# Nanobody substitutions against a Pontibacter response regulator

The target is a response regulator receiver domain-containing protein from Pontibacter.

Target sequence: MNKLTNILLVDDDPIANYVNKTLLEKIDGVEQVTTAPNGKVALQLLEQQTSPNNTPDLILLDINMPVMNGIEFMQAYKELAIEGKETIKVIILTTSNHPRDLACFTDLPIAGFLNKPLTSGKISGLLDEHFPA

Starting nanobody, numbered sequentially: QVQLQESGGGLVQAGSSLRLACAATGSGVRFSNMGWYRQAPGKQRGMVAIIDSLGAIFYADSVKGRFTISRDNAKNTVYLQMNSLKPEDTATYYCHARELNPRLPAALWPHYWGQGTQVTVSS

Predicted starting complex, target first:
């Protein structure tokens, strides 16, 4: 089983990124939380991976972002060829309960949906489900 | 072997309420999301409501404000409370569940369907 060591946090809101990064850095074993302000930067970071040790274990992905939104990111991510991709857990962070958001992800390899805001309780649930000891 | 068993369907008058339940049976299986789909004669099966294990809930626009989905993870059971029923809600309602297996890529998690329960709403 993969330990949670590296997290990629994709959100265009710099306050949300700061708050969420601070929460995520408190998780035992997490060594790096990298932020990206949109899907394009997130995709570039993934394409630049030269070692499986730098591949994120978890991507927390917001849907509504400028330049490249979360849906566009996931469509490009599906076709991306990088080492270790199959072990990455993608969790969508959403403020929306709209069925169109869910429908856009039905053919994409996501592990789940989590409503914003990110809280310690929601983080514990995510760890228990996807990164069990 | 995972089996989904729906219950709670029936014939009711418009404006009435029904509560559907779907119990998942099978050894040791956890579910990522669970939900309800429906199919009326001559139409495609469509999403009604989905509840994710991490708490996100989705409703079709046609049922928002009238239907409420909930789940009991300890019992692997999902419920659909249907209020203010309309004749347009007449359909076979199918339970759906997607397995959660953290040892596998999410693309490989199996999907399961119930046999369906009939809901008929008369005017």
């Amino acid at each position: 089983m993969n330990k949670l060591t590296n997290i990629l946090l994709v959100d265009d809101d710099p306050i949300a990124n700061y708050v969420n990064k601070t929460l995520l850095e408190k998780i035992d074993g997490v060594e790096q939380v990298t932020t990206a302000p949109n899907g394009k930067v997130a995709l570039q970071l993934l394409e630049q991976q030269t070692s499986p040790n730098n591949t994120p274990d978890l991507i927390l992905l917001d849907i509504n972002m400028p330049v490249m939104n979360g849906i566009e990111f996931m469509q490009a991510y599906k076709e991306l060829a990088i080492e270790g991709k199959e072990t990455i857990k993608v969790i969508i962070l959403t403020t929306s309960n709209h069925p169109r958001d869910l429908a856009c992800f039905t053919d994409l390899p996501i592990a789940g949906f989590l409503n914003k805001p990110l809280t310690s309780g929601k983080i514990s649930g995510l760890l228990d489900e996807h990164f069990p000891a | 072997q995972v089996q989904l068993q729906e219950s709670g369907g029936g014939l009711v008058q418009a404006g009435s309420s029904l509560r559907l339940a779907c119990a998942a049976t099978g050894s040791g299986v956890r579910f990522s999301n669970m939900g309800w789909y429906r199919q009326a004669p001559g139409k495609q099966r469509g999403m009604v409501a989905i509840i994710d294990s991490l708490g996100a809930i989705f409703y079709a626009d046609s049922v928002k404000g009238r239907f409420t989905i909930s789940r009991d993870n300890a019992k692997n059971t999902v419920y659909l409370q249907m209020n203010s029923l309309k004749p347009e809600d007449t359909a076979t309602y199918y339970c759906h569940a997607r397995e959660l297996n953290p040892r596998l890529p999410a693309a490989l998690w199996p999907h399961y369907w119930g046999q369906g329960t009939q809901v008929t709403v008369s005017s």

All structures and binding outcomes here are computed predictions, not measurements.

## Round 1: I57N, R98N

The nanobody's Ile57, in CDR2, grazes the target's Asn97 and Asn115, while Arg98, in CDR3, hydrogen-bonds to the target's Ile110 backbone. How do two asparagines affect complex formation?

It is predicted to be strongly disfavored, and no reliable pose emerges. Asparagine may be too short to replace arginine's bond, though either substitution could be responsible.

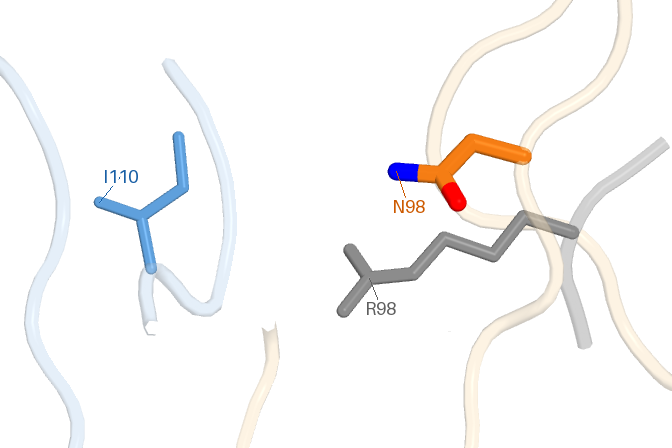
R98N beside Ile110, with the old side chain gray, the new one orange and target residues blue. Here and below, any dashes link polar atoms that lie close in one sampled model; the description keeps to bonds found in a majority of the models.

## Round 2: A56V, Y59L, R103I

In CDR2, Ala56 rests on the target's Phe113 and Tyr59 brushes its Asn97 and Pro99. CDR3's Arg103 skims the target's Met1. Does this variant bind more or less avidly?

Far less avidly, the prediction says. With no dependable pose, the cause is unclear.

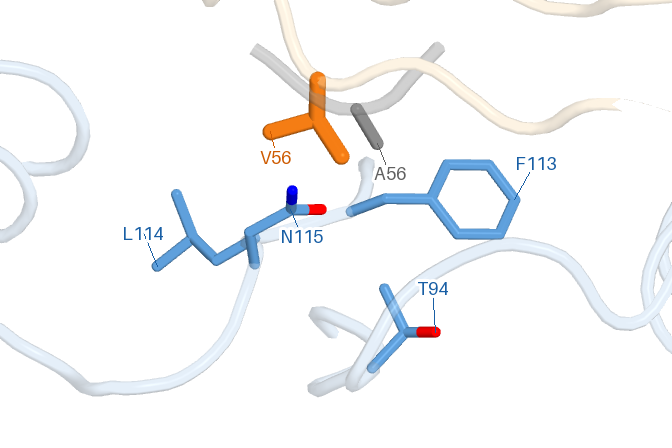
A56V near the target's Thr94, Phe113, Leu114 and Asn115.

## Round 3: A56F, R103W

Ala56 and Arg103 still touch only the target's Phe113 and Met1, respectively. Do aromatic replacements improve binding?

Yes, predicted binding improves, and both carry forward. Phe56 packs against the target's Thr94, Leu102, Phe113, Leu114 and Asn115, and Trp103 against its Asn2 and Pro132. The rings probably cover unused surface, offsetting losses such as the bond from the nanobody's Asp52 to the Phe113 backbone.

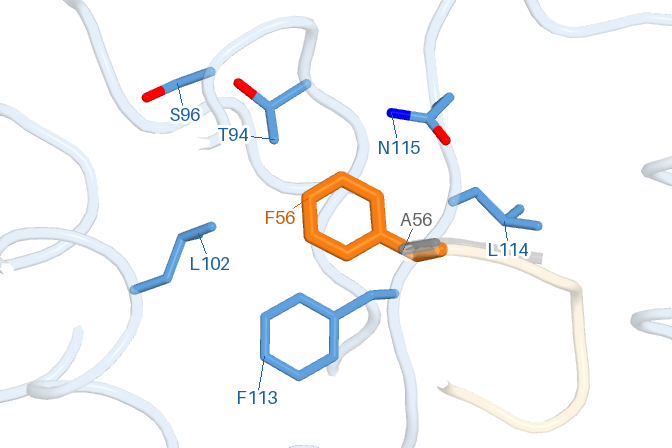
A56F among the target's Thr94, Leu102, Phe113, Leu114 and Asn115.

## Round 4: D52Q, G55R, F56Y

In CDR2, Asp52 leans on the target's Phe113, Gly55 has no steady contact, and Phe56 covers the patch around Phe113. What happens to complex formation?

It is predicted to suffer badly, leaving no credible pose. Arginine might restrict a loop shape that glycine permits, but nothing isolates that effect.

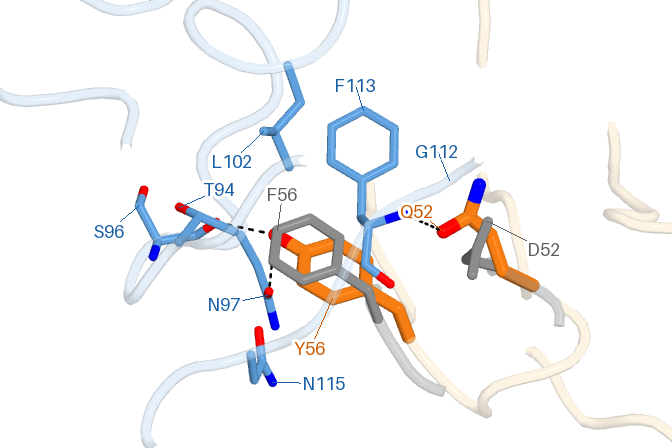
F56Y and D52Q near the target's Thr94, Asn97, Gly112 and Phe113.

## Round 5: I50E, F56I

CDR2's Ile50 just reaches the target's Thr106, while Phe56 sits against its Phe113 and neighbors. Is binding tighter or weaker than in the best design so far?

It is predicted to be much weaker, with no settled pose. Isoleucine may not match the ring's coverage, and glutamate could be costly to bury.

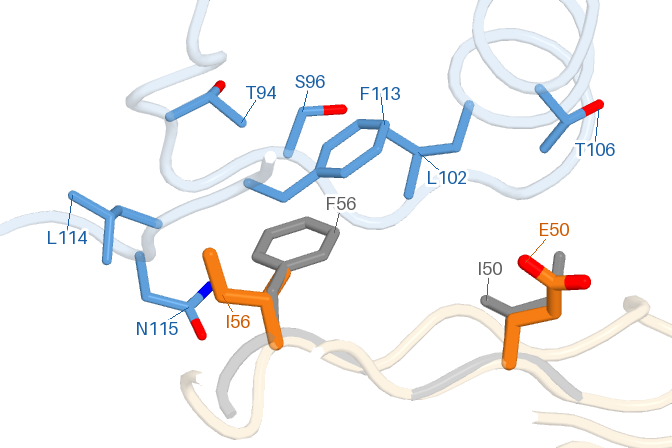
F56I and I50E laid onto the earlier pose, near the target's Leu102, Thr106 and Phe113.

## Round 6: Y59L, R98I

The nanobody's Tyr59 grazes the target's Pro99, and Arg98 bonds to its Ile110 backbone. Do aliphatic side chains help?

No, predicted binding is far worse and the pose uncertain. Isoleucine's side chain cannot donate a hydrogen bond, a plausible but unconfirmed cause.

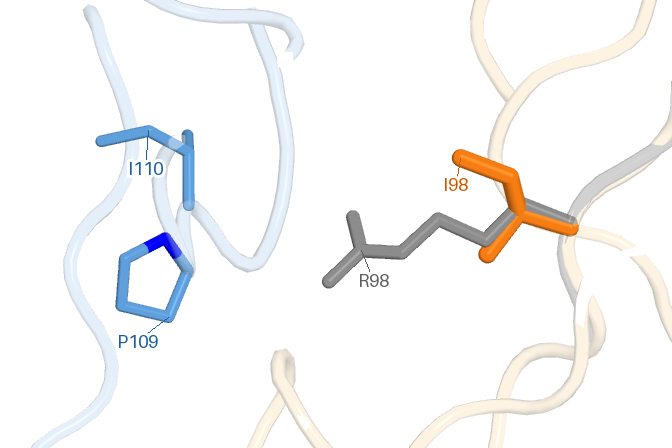
R98I laid onto the earlier pose, beside the target's Pro109 and Ile110.

## Round 7: Y59V, R98W, A106S

Tyr59 and Arg98 still meet the target's Pro99 and Ile110, and CDR3's Ala106 lies against its Pro109 and Ala111. How does complex formation respond?

It is predicted to be heavily disfavored, without a trustworthy pose. Arginine's bond may again be missed, and serine could suit a nonpolar contact poorly.

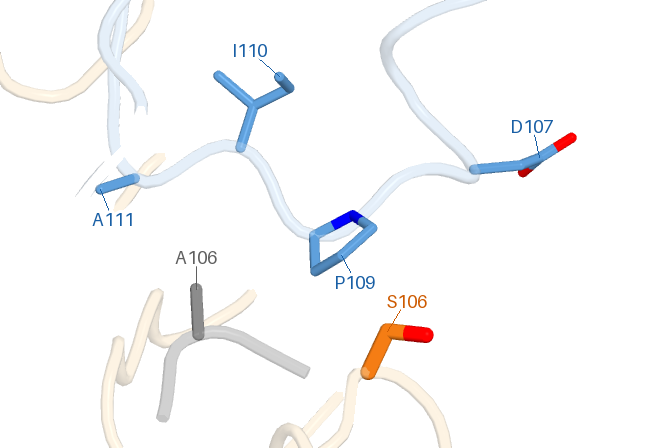
A106S laid onto the earlier pose, near the target's Pro109, Ile110 and Ala111.

## Round 8: D52Y, F56Y, W103F

Asp52 and Phe56 share the target's Phe113, and Trp103 covers its Asn2 and Pro132. Is this variant more or less avid?

More avid, by prediction, and all three substitutions stay. Tyr52 packs on the target's Gly112 and Phe113. Tyr56 gives up Leu102 but hydrogen-bonds to the target's Ser96 and Asn97 backbones, while Phe103 keeps tryptophan's partners. Added packing and bonding may both help, and round 4's result probably did not stem from Tyr56 alone.

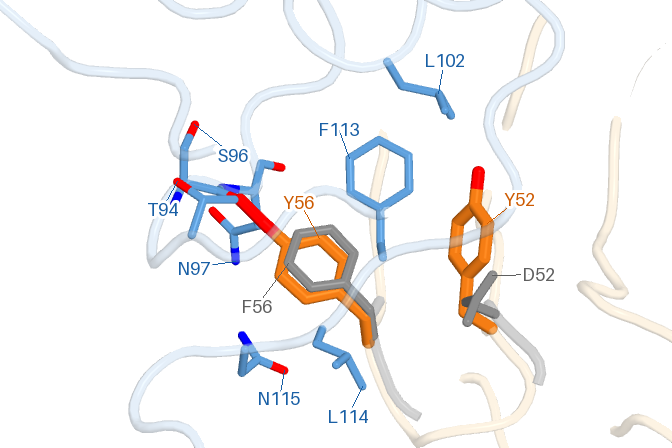
F56Y and D52Y near the target's Ser96, Asn97 and Phe113.

## Round 9: S53N, L54W, L100I

In CDR2, Ser53 hydrogen-bonds to the target's Glu129, and Leu54 nestles against its Leu114, Gly125 and Glu129. CDR3's Leu100 meets the target's Glu129 and His130. Does changing all three improve binding?

No, predicted binding falls steeply, and no convincing pose remains. Reshaping so much around Glu129 may spoil a close fit.

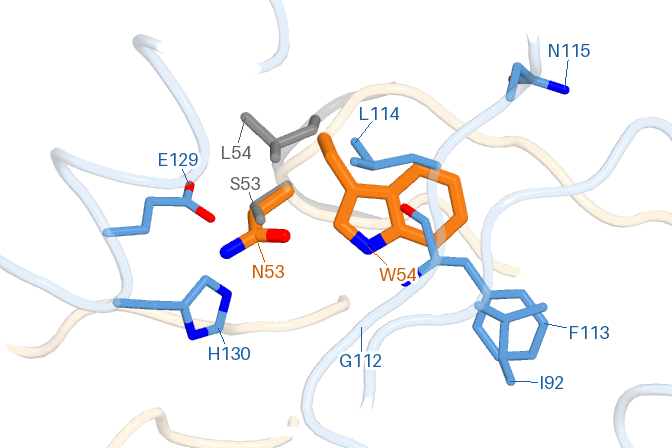
L54W and S53N laid onto the earlier pose, near the target's Leu114, Glu129 and His130.

## Round 10: S53N, L54H

Ser53 again starts bonded to the target's Glu129, with Leu54 packed alongside. What do asparagine and histidine mean for complex formation?

It is predicted to be disfavored. Both new residues hydrogen-bond to Glu129, but position 54 loses its packing, including on the target's Leu114 and Gly125. A polar bond may be poor compensation for that nonpolar fit, although Asn53 could also contribute.

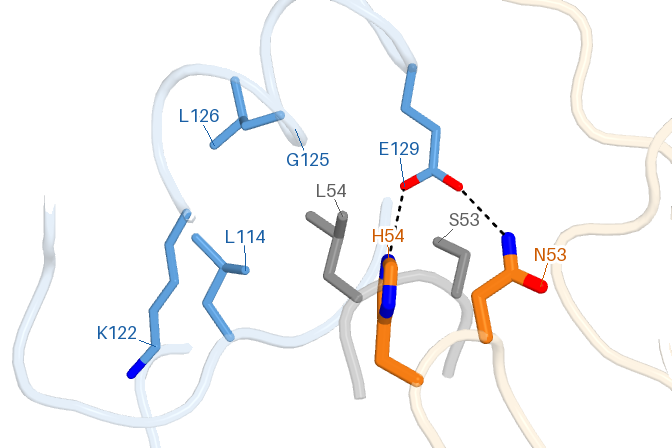
L54H and S53N near the target's Leu114, Gly125 and Glu129.

## Round 11: Y52F, Y59E, R98F

Tyr52 covers the target's Gly112 and Phe113, Tyr59 brushes its Pro99, and Arg98 holds its Ile110 backbone. Does avidity rise or fall?

It is predicted to fall sharply, with no reliable pose. Every variant replacing Arg98 or Tyr59 has fared this way, though neither was changed alone. Tyr59's faint contact offers little explanation.

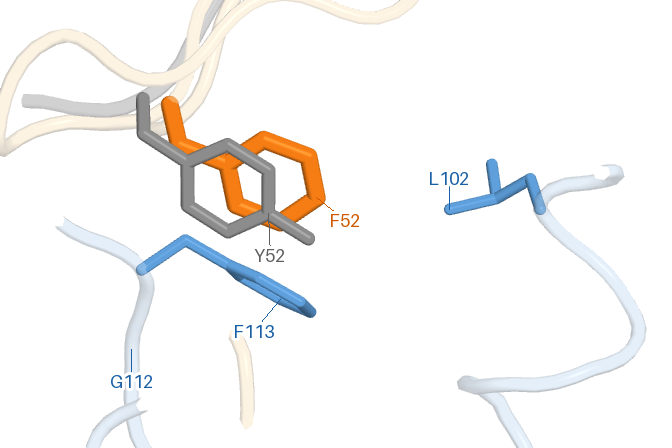
Y52F beside the target's Leu102, Gly112 and Phe113.

## Round 12: S53N, F103L

Ser53 bonds to the target's Glu129, and Phe103 lies across its Asn2 and Pro132. Does this pair improve binding?

No, predicted binding is much worse. Asn53 keeps the bond and adds packing on Glu129, but Leu103 loses Pro132 and only skims Asn2. That suggests a flat ring matters here, though Asn53 also appears only in variants that fare worse.

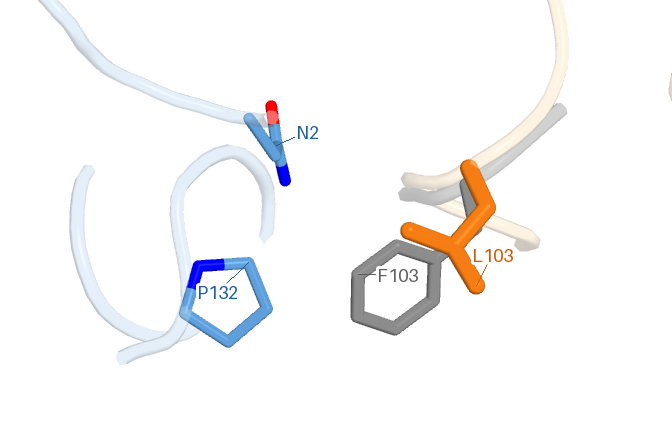
F103L beside the target's Asn2 and Pro132.

## Round 13: Y52I, F58R

Tyr52 contacts the target's Gly112 and Phe113, while CDR2's Phe58 packs on its His98, Leu102 and Phe113. Is complex formation favored?

It is predicted to be strongly disfavored, and the pose is unresolved. Removing two rings and adding a charge probably suits this largely nonpolar surface poorly.

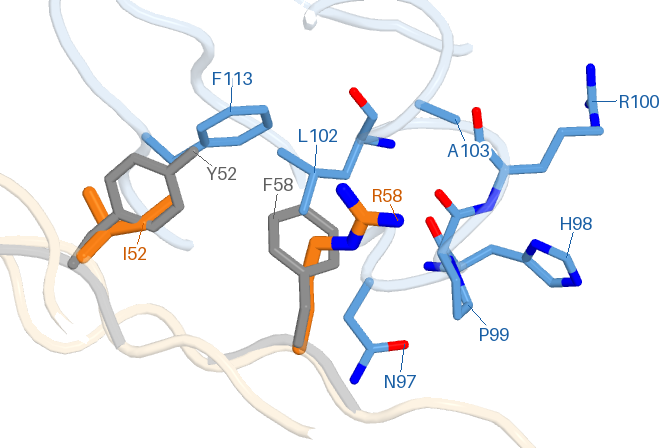
F58R and Y52I laid onto the earlier pose, near the target's His98, Leu102 and Phe113.

## Round 14: Y52W, Y56F

Tyr52 sits on the target's Gly112 and Phe113, and Tyr56 packs nearby while bonding to its Ser96 and Asn97 backbones. Is the variant more or less avid than the best design so far?

More avid, the prediction says, and both substitutions are kept. Trp52 extends to the target's Ile110, while Phe56 gives up the bonds and regains Leu102. The nanobody's framework Lys64 now bonds to the Asn97 backbone. Broader nonpolar packing may outweigh the lost hydroxyl.

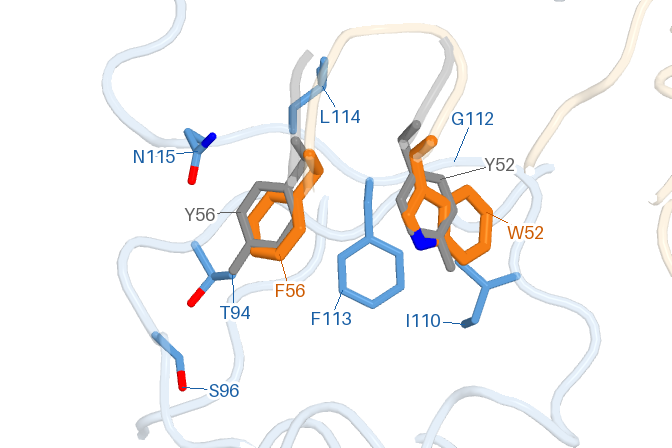
Y56F and Y52W near the target's Ile110, Gly112, Phe113 and Leu114.

## Round 15: S32W, A106W

CDR1's Ser32 grazes the target's Ala111, and Ala106 rests against its Pro109 and Ala111. Do tryptophans improve binding?

No, predicted binding worsens greatly, with no dependable pose. There may be too little room around Ala111 for such bulk.

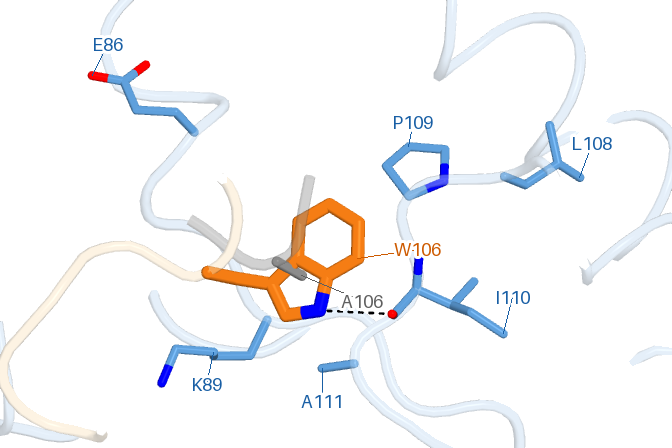
A106W laid onto the earlier pose, near the target's Pro109, Ile110 and Ala111.

## What this target wants

The best design comes from round 14. It carries D52W, A56F and R103F relative to the start and is predicted to bind far better, with a confidently modelled interface.

Final nanobody: QVQLQESGGGLVQAGSSLRLACAATGSGVRFSNMGWYRQAPGKQRGMVAIIWSLGFIFYADSVKGRFTISRDNAKNTVYLQMNSLKPEDTATYYCHARELNPFLPAALWPHYWGQGTQVTVSS

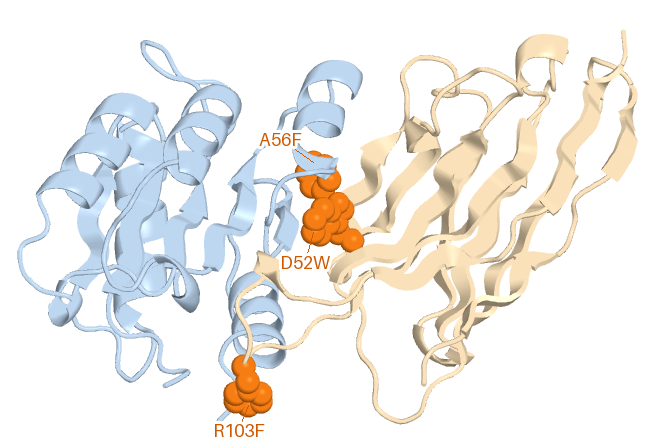
The final complex, with the target pale blue, the nanobody pale orange and side chains differing from the start as orange spheres.

The predictions favor aromatic rings at nanobody positions 52, 56 and 58, gathered around the target's Phe113, and another at 103 against its Asn2 and Pro132. Trp52 with Phe56 is the best pairing tried.

They also favor keeping the nanobody's Ser53, Leu54 and Leu100 around the target's Glu129, Arg98 for its bond to the Ile110 backbone, and a small Ala106 against Pro109 and Ala111. Tyr59 is safest retained, for unclear reasons.

Substitutions always came in groups, so individual preferences remain inferences. The predictions argue against branched aliphatic replacements for the rings, new charges at 50, 55 or 58, histidine or tryptophan at 54, and added bulk beside the target's Ala111.